# Fitting a minibinder to ribosomal protein bS6

How can a small protein cover exposed hydrophobic side chains while also satisfying the charges around them? That is the problem posed by this site on small ribosomal subunit protein bS6 from Campylobacterota, where leucines and tyrosines lie among acidic and basic residues.

Target sequence: MNHYETLFVVKATLTDEERNSHIAKIKDIVEKNGGEIVATDEMGIRKLAYSVEKQSRGYYVVIYFKGQGELVGELERNIKFNEQIIKFLTLKYSNKKELAHFEKLVSNLTSTVAPTPAPVEKSEEVTASVEA

The binder has 66 residues, forming two helices joined by a loop.

Starting design: SEARRRALLAARRDRMIELFDAFMAELGGEDGPFYYDRNDPRYIELYRAYKERRNRLLDAFDRLLQ

In silico complex, binder last:
Amino acid sequence: MNHYETLFVVKATLTDEERNSHIAKIKDIVEKNGGEIVATDEMGIRKLAYSVEKQSRGYYVVIYFKGQGELVGELERNIKFNEQIIKFLTLKYSNKKELAHFEKLVSNLTSTVAPTPAPVEKSEEVTASVEA
Amino acid sequence: SEARRRALLAARRDRMIELFDAFMAELGGEDGPFYYDRNDPRYIELYRAYKERRNRLLDAFDRLLQ
Repeated sequence: MNHYETLFVVKATLTDEERNSHIAKIKDIVEKNGGEIVATDEMGIRKLAYSVEKQSRGYYVVIYFKGQGELVGELERNIKFNEQIIKFLTLKYSNKKELAHFEKLVSNLTSTVAPTPAPVEKSEEVTASVEA
Repeated sequence: SEARRRALLAARRDRMIELFDAFMAELGGEDGPFYYDRNDPRYIELYRAYKERRNRLLDAFDRLLQ
């Protein structure tokens, strides 16, 4: 069981719905091939260091996942054929130091507690209802 | 402080993106979307250097975030 990340860059000209559909497809390929998505970091729109296919901006996403090495080959084949993805790189976390980095990166993304002030819940109305 | 922590995490993200973009530029240059071969000796050498720089960056931010 190996630990990986794939950083990929989606064309910034897509609508949010189109972009989310492509991100979901990438995650689905990981899962269909026996992998487990452990975290996702949508880093947002950023300037490219140089134009790619006349694009000056891209939407940067990192997925952190576990799986067998064969998964990576299939994932990258699917990414290469997706015309909406303009750059990608898969990284393997191979030793104890790197695995510690993986765990820290993932832990910062899987926290469901944004630094929440006092309010609670799915909405503040739930707390207000209880107090009333 | 929580504000300091948020600023450090944002800076780390920015630096990681800078390293990624620099690596991709060395691999693909000006020829448009990169298509790399994992068995290419040039890829292997550049990837190793990129991993080393990335690991040092992460170590530095880990020290700042503790």

All structures and binding outcomes here are computational predictions, and none has been measured. Each variant is made from the best design so far. Replaced residues always belong to the binder, and the partners they touch belong to the target.

## Variant 1

What happens with tyrosine in place of Phe20 and tryptophan in place of Tyr35? Phe20, in the first helix, rests against target Leu7, Val9, Tyr60, Lys87 and Leu89, while Tyr35, in the loop, touches Lys80.

Result: By the model, binding is about as likely as before, so the starting design stays. Tyr20 keeps all its partners but Val9, and Trp35 still meets Lys80, suggesting that similar rings can do similar work.

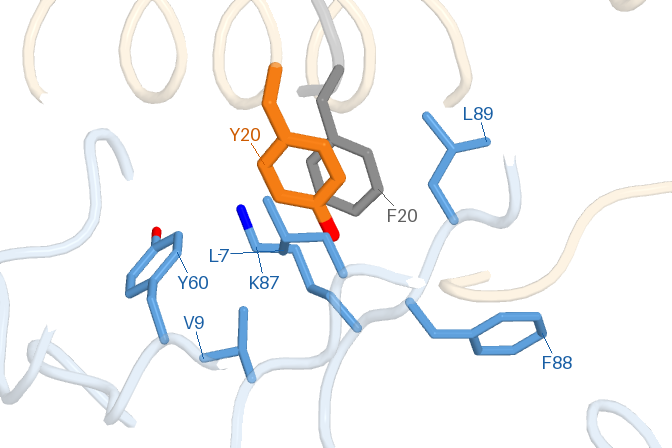
Tyrosine (orange) in place of Phe20 (gray), with target Leu7, Val9, Tyr60 and Leu89 (blue). The close-ups each come from a single predicted structure, whose polar contacts are dashed; the description keeps to bonds found in a majority of the models.

## Variant 2

How does the first helix take to glutamine in place of Asp21 and phenylalanine in place of Met24? Asp21 hydrogen-bonds to target Tyr60 and forms a salt bridge with Lys87, which Met24 also touches.

Result: The model finds this variant more likely to bind, and both replacements carry forward. Gln21 gives up the salt bridge, keeps the Tyr60 bond, and reaches Ala49 and the Lys47 backbone. Phe24 lies against Lys87, perhaps covering its hydrocarbon stem better. Either replacement could be responsible.

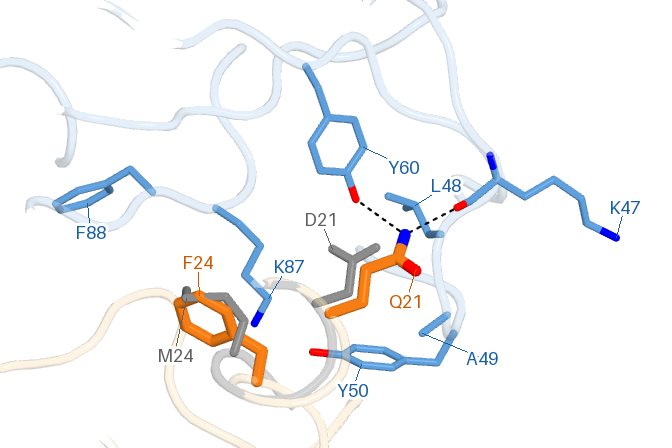
Glutamine in place of Asp21 and phenylalanine in place of Met24, with target Lys47, Ala49, Tyr60 and Lys87.

## Variant 3

What follows from valine in place of Ile17 and aspartate in place of Tyr35? Ile17, in the first helix, contacts target Met43, Arg46 and Tyr60, and Tyr35 touches Lys80 and Phe88.

Result: Binding is less likely in the model, and the variant is dropped. Val17 no longer reaches Met43, while Asp35 trades ring packing for a salt bridge with Lys80. Reduced nonpolar contact may be the cost.

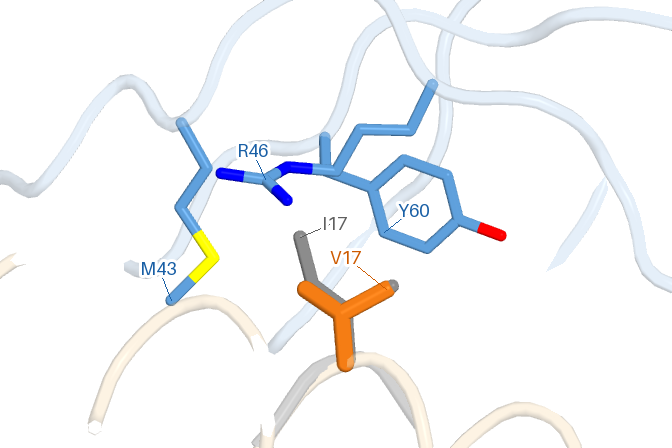
Valine in place of Ile17, with target Met43, Arg46 and Tyr60.

## Variant 4

What about glycine in place of Phe20 plus, in the second helix, glutamine in place of Lys51, valine in place of Leu58 and lysine in place of Asp59? Phe20 covers the patch around target Leu7. Lys51 meets Leu91, Lys92 and Glu98, Leu58 touches His101 and Leu105, and Asp59 pairs with Lys97 and His101.

Result: This variant is far less likely to bind, by the model, and is discarded. It cannot be placed reliably on the target, so its contacts are unknown. Removing a ring and putting a positive charge near Lys97 are both plausible liabilities.

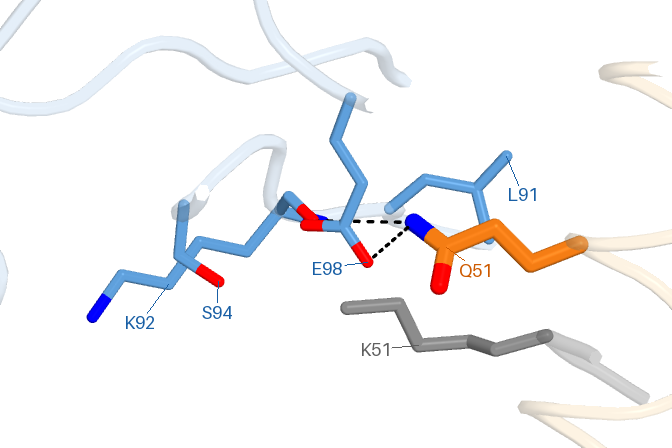
Glutamine in place of Lys51, with target Leu91, Lys92, Ser94 and Glu98.

## Variant 5

How does the binder fare with isoleucine in place of Phe20, glycine in place of Ala25, and phenylalanine in place of both Arg54 and Leu58? Phe20 spans the Leu7 patch, and Ala25 grazes target Tyr50. In the second helix, Arg54 engages Glu5, Leu91 and Tyr93, and Leu58 meets His101 and Leu105.

Result: The model makes binding far less likely, so nothing is kept. Ile20 reaches only Leu7, and Phe54 retains Leu91 but loses the polar bonds to Glu5 and Tyr93. Positions 25 and 58 keep their partners, which casts suspicion on 20 and 54 without isolating either.

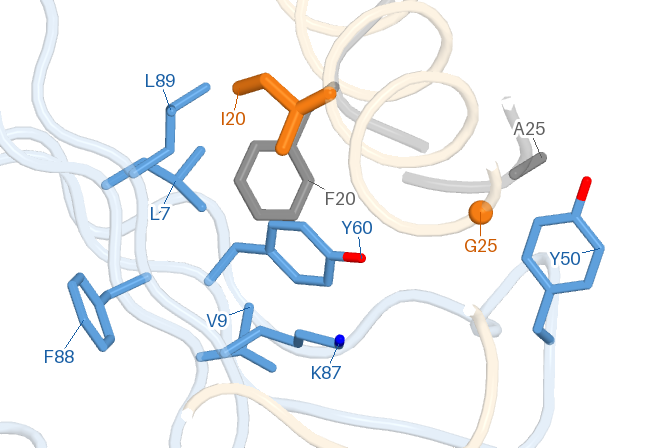
Isoleucine in place of Phe20 and glycine in place of Ala25, with target Leu7, Val9, Tyr50 and Tyr60.

## Variant 6

What does leucine in place of both Phe34 and Arg38 do in the loop? Phe34 brushes target Ile86, Lys87 and Phe88, while Arg38 forms a salt bridge with Glu76.

Result: Less likely to bind by the model, this variant is set aside. Leu34 touches Glu53, and Leu38 finds no lasting partner. A nonpolar side chain may be a poor match for Glu76.

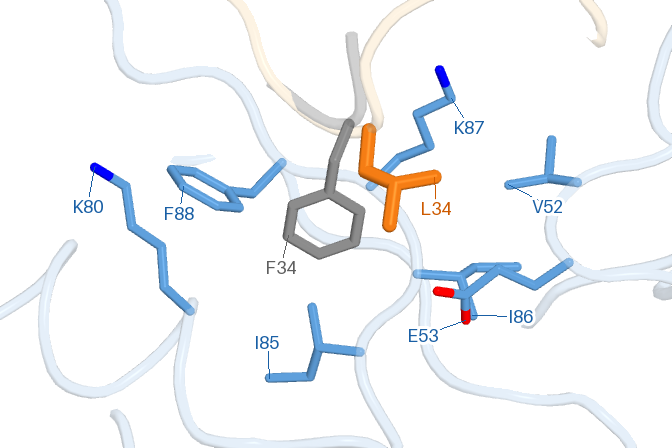
Leucine in place of Phe34, with target Glu53, Ile86, Lys87 and Phe88.

## Variant 7

What if leucine in place of Phe34 comes with histidine in place of Arg54? Phe34 makes only glancing contacts, whereas Arg54 pairs with target Glu5, lies against Leu91 and hydrogen-bonds to Tyr93.

Result: The modelled likelihood of binding hardly moves, and the best design so far stands. His54 rests on Leu91 and Tyr93, while Leu34 has no stable partner. This hints that Leu38 is the trouble in variant 6. Yet binder Arg38 loses its salt bridge here too, so that bond alone does not explain the difference.

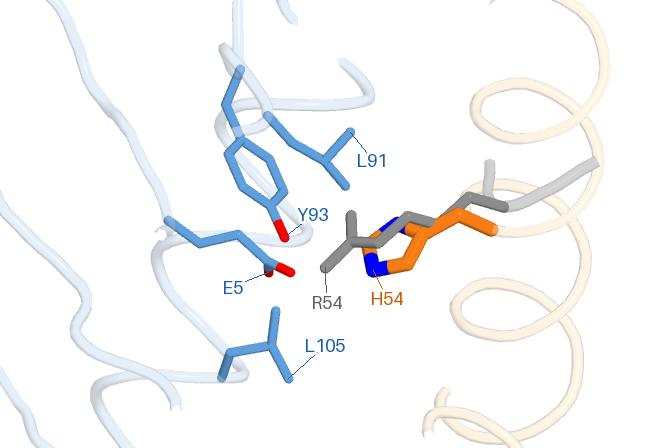
Histidine in place of Arg54, with target Glu5, Leu91 and Tyr93.

## Variant 8

How does the second helix respond to histidine in place of Tyr47 and arginine in place of Lys51? Tyr47 touches target Leu89 and Leu91. Lys51 meets Leu91, bonds to the Lys92 backbone and pairs with Glu98.

Result: Binding becomes more likely, by the model, and both replacements are kept. His47 retains Leu89 and hydrogen-bonds to the Thr90 backbone. Arg51 keeps Leu91 and Glu98 while shifting its hydrogen bond to Ser94. Together they may fit the polar groups along this strand better.

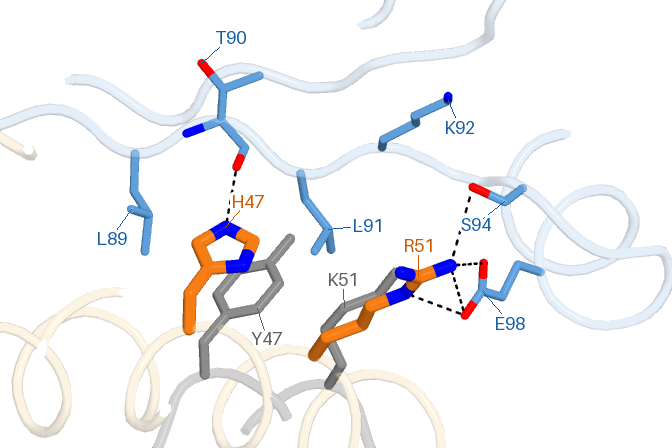
Arginine in place of Lys51 and histidine in place of Tyr47, with target Thr90, Leu91, Ser94 and Glu98.

## Variant 9

What comes of glutamine in place of Phe20 and glutamate in place of Tyr36? Phe20 now contacts target Phe88 as well as its original partners, and Tyr36, in the loop, skims Phe88 and Leu89.

Result: By the model, the variant is far less likely to bind, and it is dropped. Gln20 touches only Leu7, and Glu36 grazes Lys80. As with isoleucine, the shrunken footprint suggests that this patch needs a broad ring, though Glu36 may contribute.

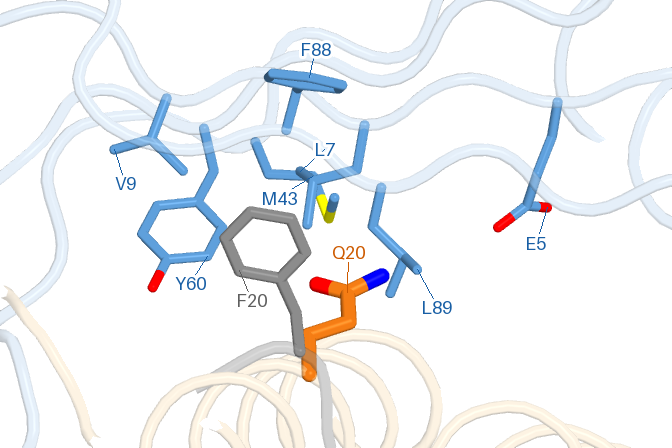
Glutamine in place of Phe20, with target Leu7, Val9, Tyr60, Phe88 and Leu89.

## Variant 10

What is the effect of methionine in place of Arg13, leucine in place of Phe24, asparagine in place of Arg38 and tyrosine in place of Leu58? Arg13, in the first helix, pairs with target Asp41 and touches Met43. Phe24 covers Lys87, Phe88 and Leu89, Arg38 pairs with Glu76, and Leu58 meets His101 and Leu105.

Result: Binding is far less likely in the model, and none is retained. The Asp41 and Glu76 salt bridges vanish, and Leu24 leaves Phe88 and Leu89 for target Tyr50. These losses probably outweigh the new hydrogen bond from Tyr58 to Tyr93.

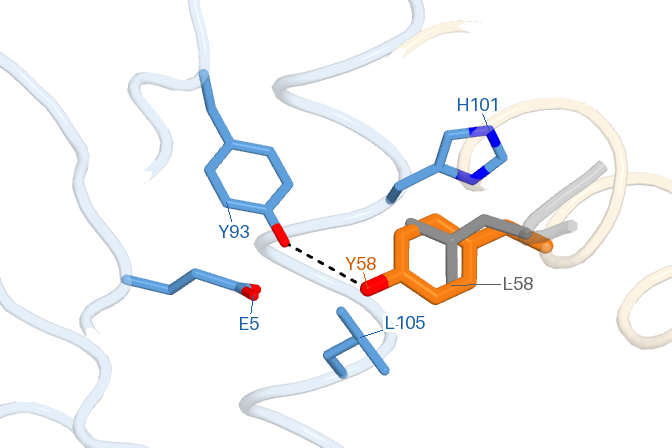
Tyrosine in place of Leu58, with target Tyr93, His101 and Leu105.

## Variant 11

What changes with glycine in place of Glu30 and alanine in place of Asp59? Glu30, in the loop, lightly touches target Val52 and Lys87, while Asp59 pairs with Lys97 and hydrogen-bonds to His101.

Result: The model judges this variant less likely to bind, so it is left behind. Ala59 merely brushes His101, and Gly30 grazes target Tyr50 and Ser51. The missing polar bonds or a floppier loop could be the cause.

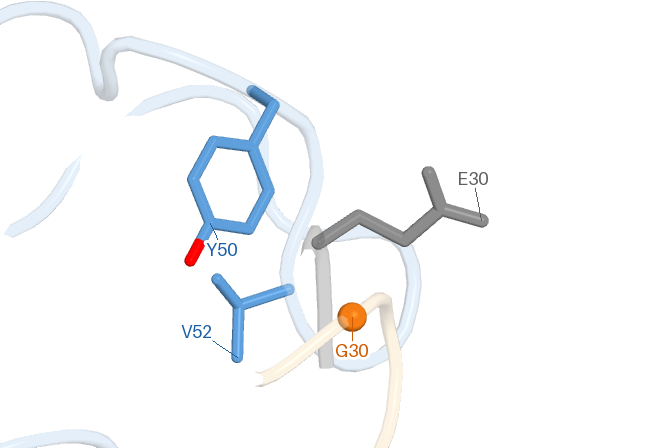
Glycine in place of Glu30, with target Tyr50 and Val52.

## Variant 12

How do aspartate in place of Ala7 and lysine in place of Gln21 affect the first helix? Ala7 has no regular partner, and Gln21 touches target Leu48 and hydrogen-bonds to Tyr60.

Result: The pair makes binding less likely, by the model, and is not kept. Lys21 reaches Leu48, Ala49 and the Lys47 backbone but loses the Tyr60 bond, which may matter. Asp7 stays out of steady contact, though an indirect effect is possible.

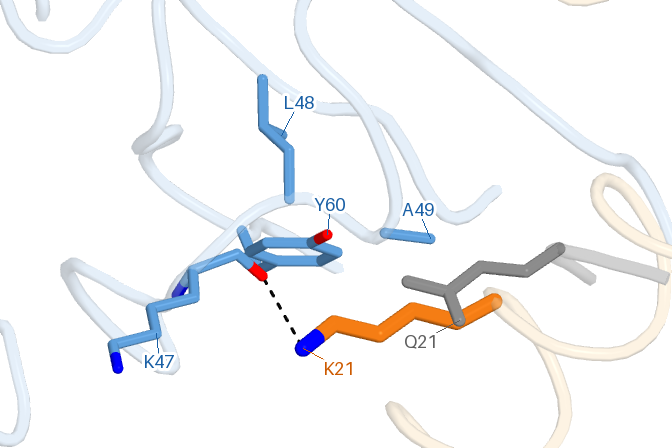
Lysine in place of Gln21, with target Lys47, Leu48, Ala49 and Tyr60.

## Variant 13

What happens with tyrosine in place of Arg38 and histidine in place of Arg54? The arginines form salt bridges with target Glu76 and Glu5, respectively, and Arg54 also meets Leu91 and Tyr93.

Result: The model finds binding about equally likely, leaving the best design so far unchanged. Tyr38 hydrogen-bonds to Glu76, and His54 bonds to Glu5 while touching Leu91 and Tyr93. Polar rings apparently can stand in for these charges.

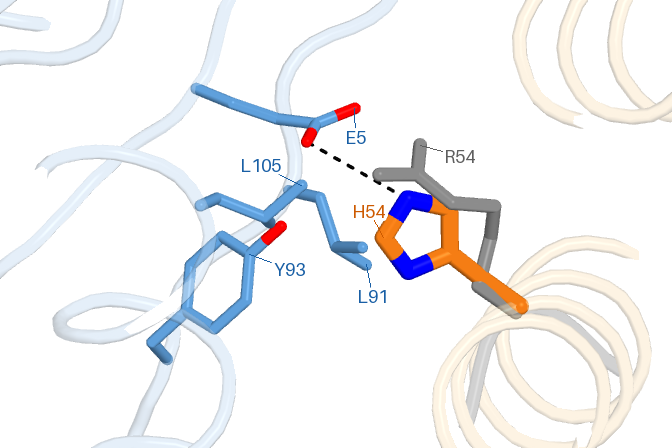
Histidine in place of Arg54, with target Glu5, Leu91, Tyr93 and Leu105.

## Variant 14

What about phenylalanine in place of Arg13, tyrosine in place of Met16, leucine in place of Gln21 and aspartate in place of Phe24, all in the first helix? Arg13 pairs with target Asp41 and, like Met16, touches Met43. Gln21 bonds to Tyr60, and Phe24 covers Lys87 through Leu89.

Result: Far less likely to bind by the model, this variant is discarded. Tyr16 bonds to Glu5 and Asp24 pairs with Lys87, but the Asp41 salt bridge and Tyr60 bond disappear. Binder Phe20 also loses Val9, Lys87 and Phe88, suggesting that the new polar bonds cannot repay disrupted packing.

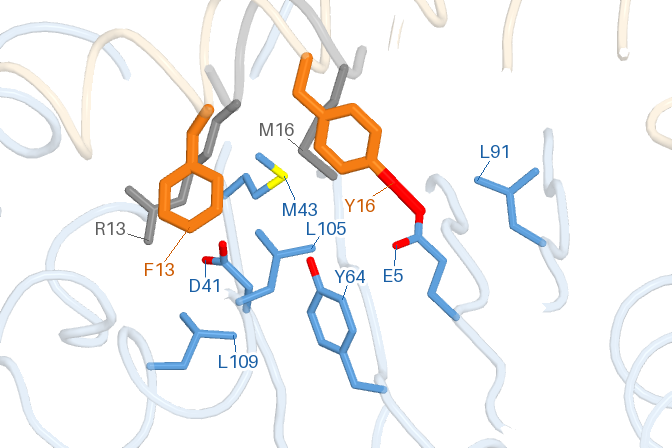
Phenylalanine in place of Arg13 and tyrosine in place of Met16, with target Glu5, Asp41 and Met43.

## Variant 15

How does the binder fare with lysine in place of Arg13 and glutamine in place of Arg38? Arg13 engages target Asp41 and Met43, and Arg38 pairs with Glu76.

Result: In the model, binding is less likely, so both arginines stay. Lys13 keeps the same contacts, Gln38 hydrogen-bonds to Glu76, and binder Phe34 loses Phe88. Since Tyr38 also swaps this salt bridge for a hydrogen bond in variant 13, the contacts offer no clear explanation.

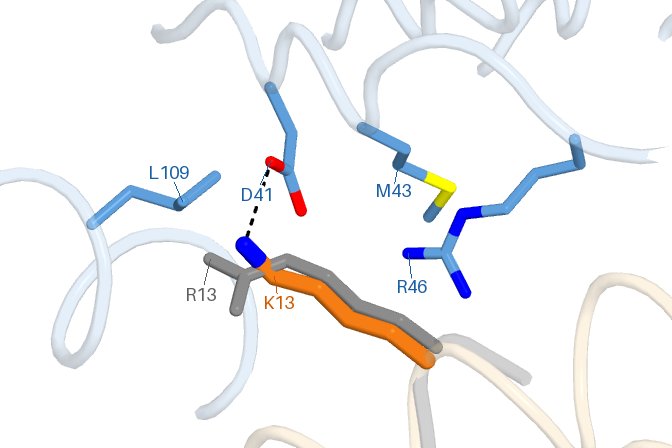
Lysine in place of Arg13, with target Asp41, Met43 and Arg46.

## Variant 16

What follows from asparagine in place of Gln21, aspartate in place of Tyr35, proline in place of Tyr36 and tyrosine in place of Arg38? Gln21 meets target Leu48 and Tyr60, and Arg38 pairs with Glu76. Tyr35 now only brushes Lys80, as Tyr36 does Phe88 and Leu89.

Result: This variant is more likely to bind, by the model, and all four replacements carry forward. Asn21 hydrogen-bonds to Tyr60 and the Lys47 backbone, Asp35 pairs with Lys80, Pro36 rests on Phe88, and Tyr38 bonds to Glu76. Proline may steady the loop, but no replacement is isolated. Asp35 also appears in variant 3, so its value may depend on its company.

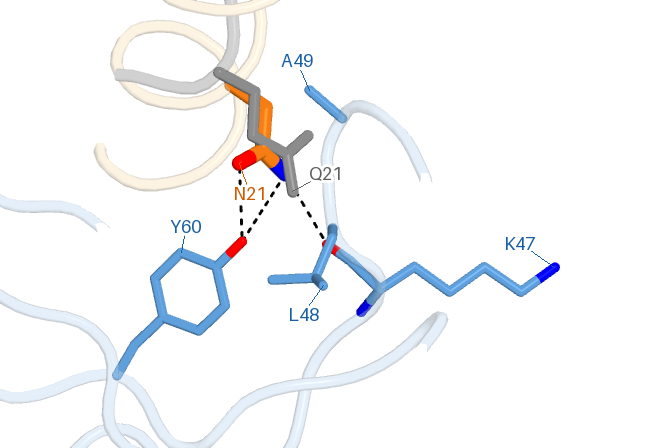
Asparagine in place of Gln21, with target Lys47, Leu48, Ala49 and Tyr60.

## Variant 17

What do serine in place of Phe24 and threonine in place of Asp62 bring? Phe24 lies against target Lys87 and Leu89, and Asp62, in the second helix, touches Lys104.

Result: The model makes binding far less likely, and neither is kept. Ser24 hydrogen-bonds to Lys87 but loses the ring's packing, while Thr62 still touches Lys104. Position 24 is therefore the likelier cause.

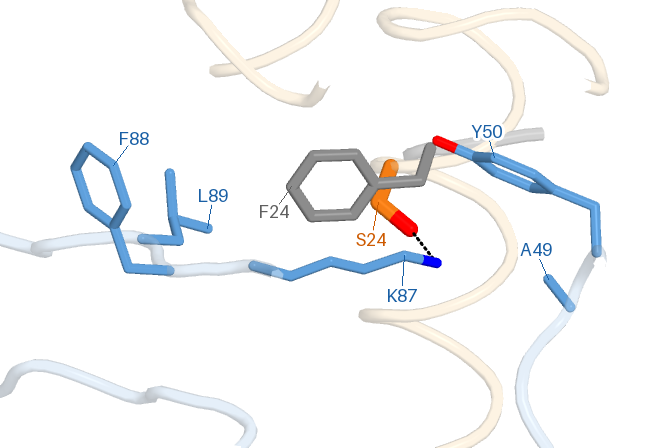
Serine in place of Phe24, with target Lys87, Phe88 and Leu89.

## What this target wants

The best design overall is variant 16, which inherits from variants 2 and 8. By the model, it is far more likely to bind than the starting design, and its interface is predicted with confidence.

Final design: SEARRRALLAARRDRMIELFNAFFAELGGEDGPFDPDYNDPRYIELHRAYRERRNRLLDAFDRLLQ

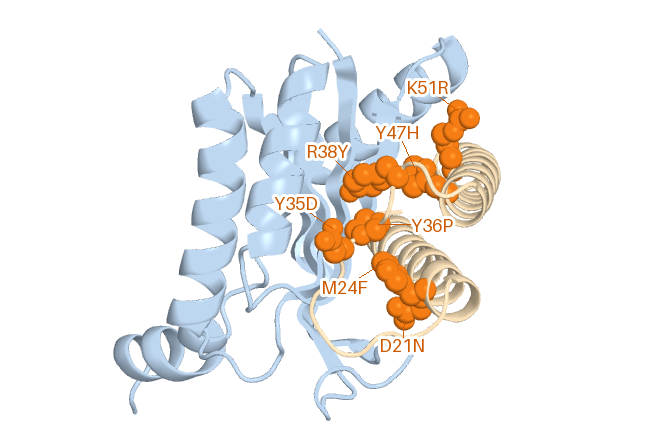
The whole final complex, with the target pale blue, the binder pale orange and side chains that differ from the start as orange spheres.

The predictions favor an aromatic center, with binder Phe20 over target Leu7, Val9, Tyr60 and Lys87 through Leu89, and Phe24 against Lys87 and Leu89. Tyrosine appears tolerable at position 20. Binder Ile17, Tyr50 and Leu58 extend the packing to target Met43, Leu91 and Leu105, respectively.

Around that center, they favor matched polar groups: arginine at binder positions 13 and 51 for target Asp41 and Glu98, an amide at 21 for Tyr60, histidine at 47 for the Thr90 backbone, arginine or histidine at 54 near Glu5, and aspartate at 59 for Lys97. In the loop, Asp35, Pro36 and Tyr38 are favored as a set.

Because the replacements come in groups, these preferences are inferences. The predictions argue most consistently against nonaromatic side chains at 20 and 24, and also discourage replacing polar partners at the rim with groups that cannot hydrogen-bond.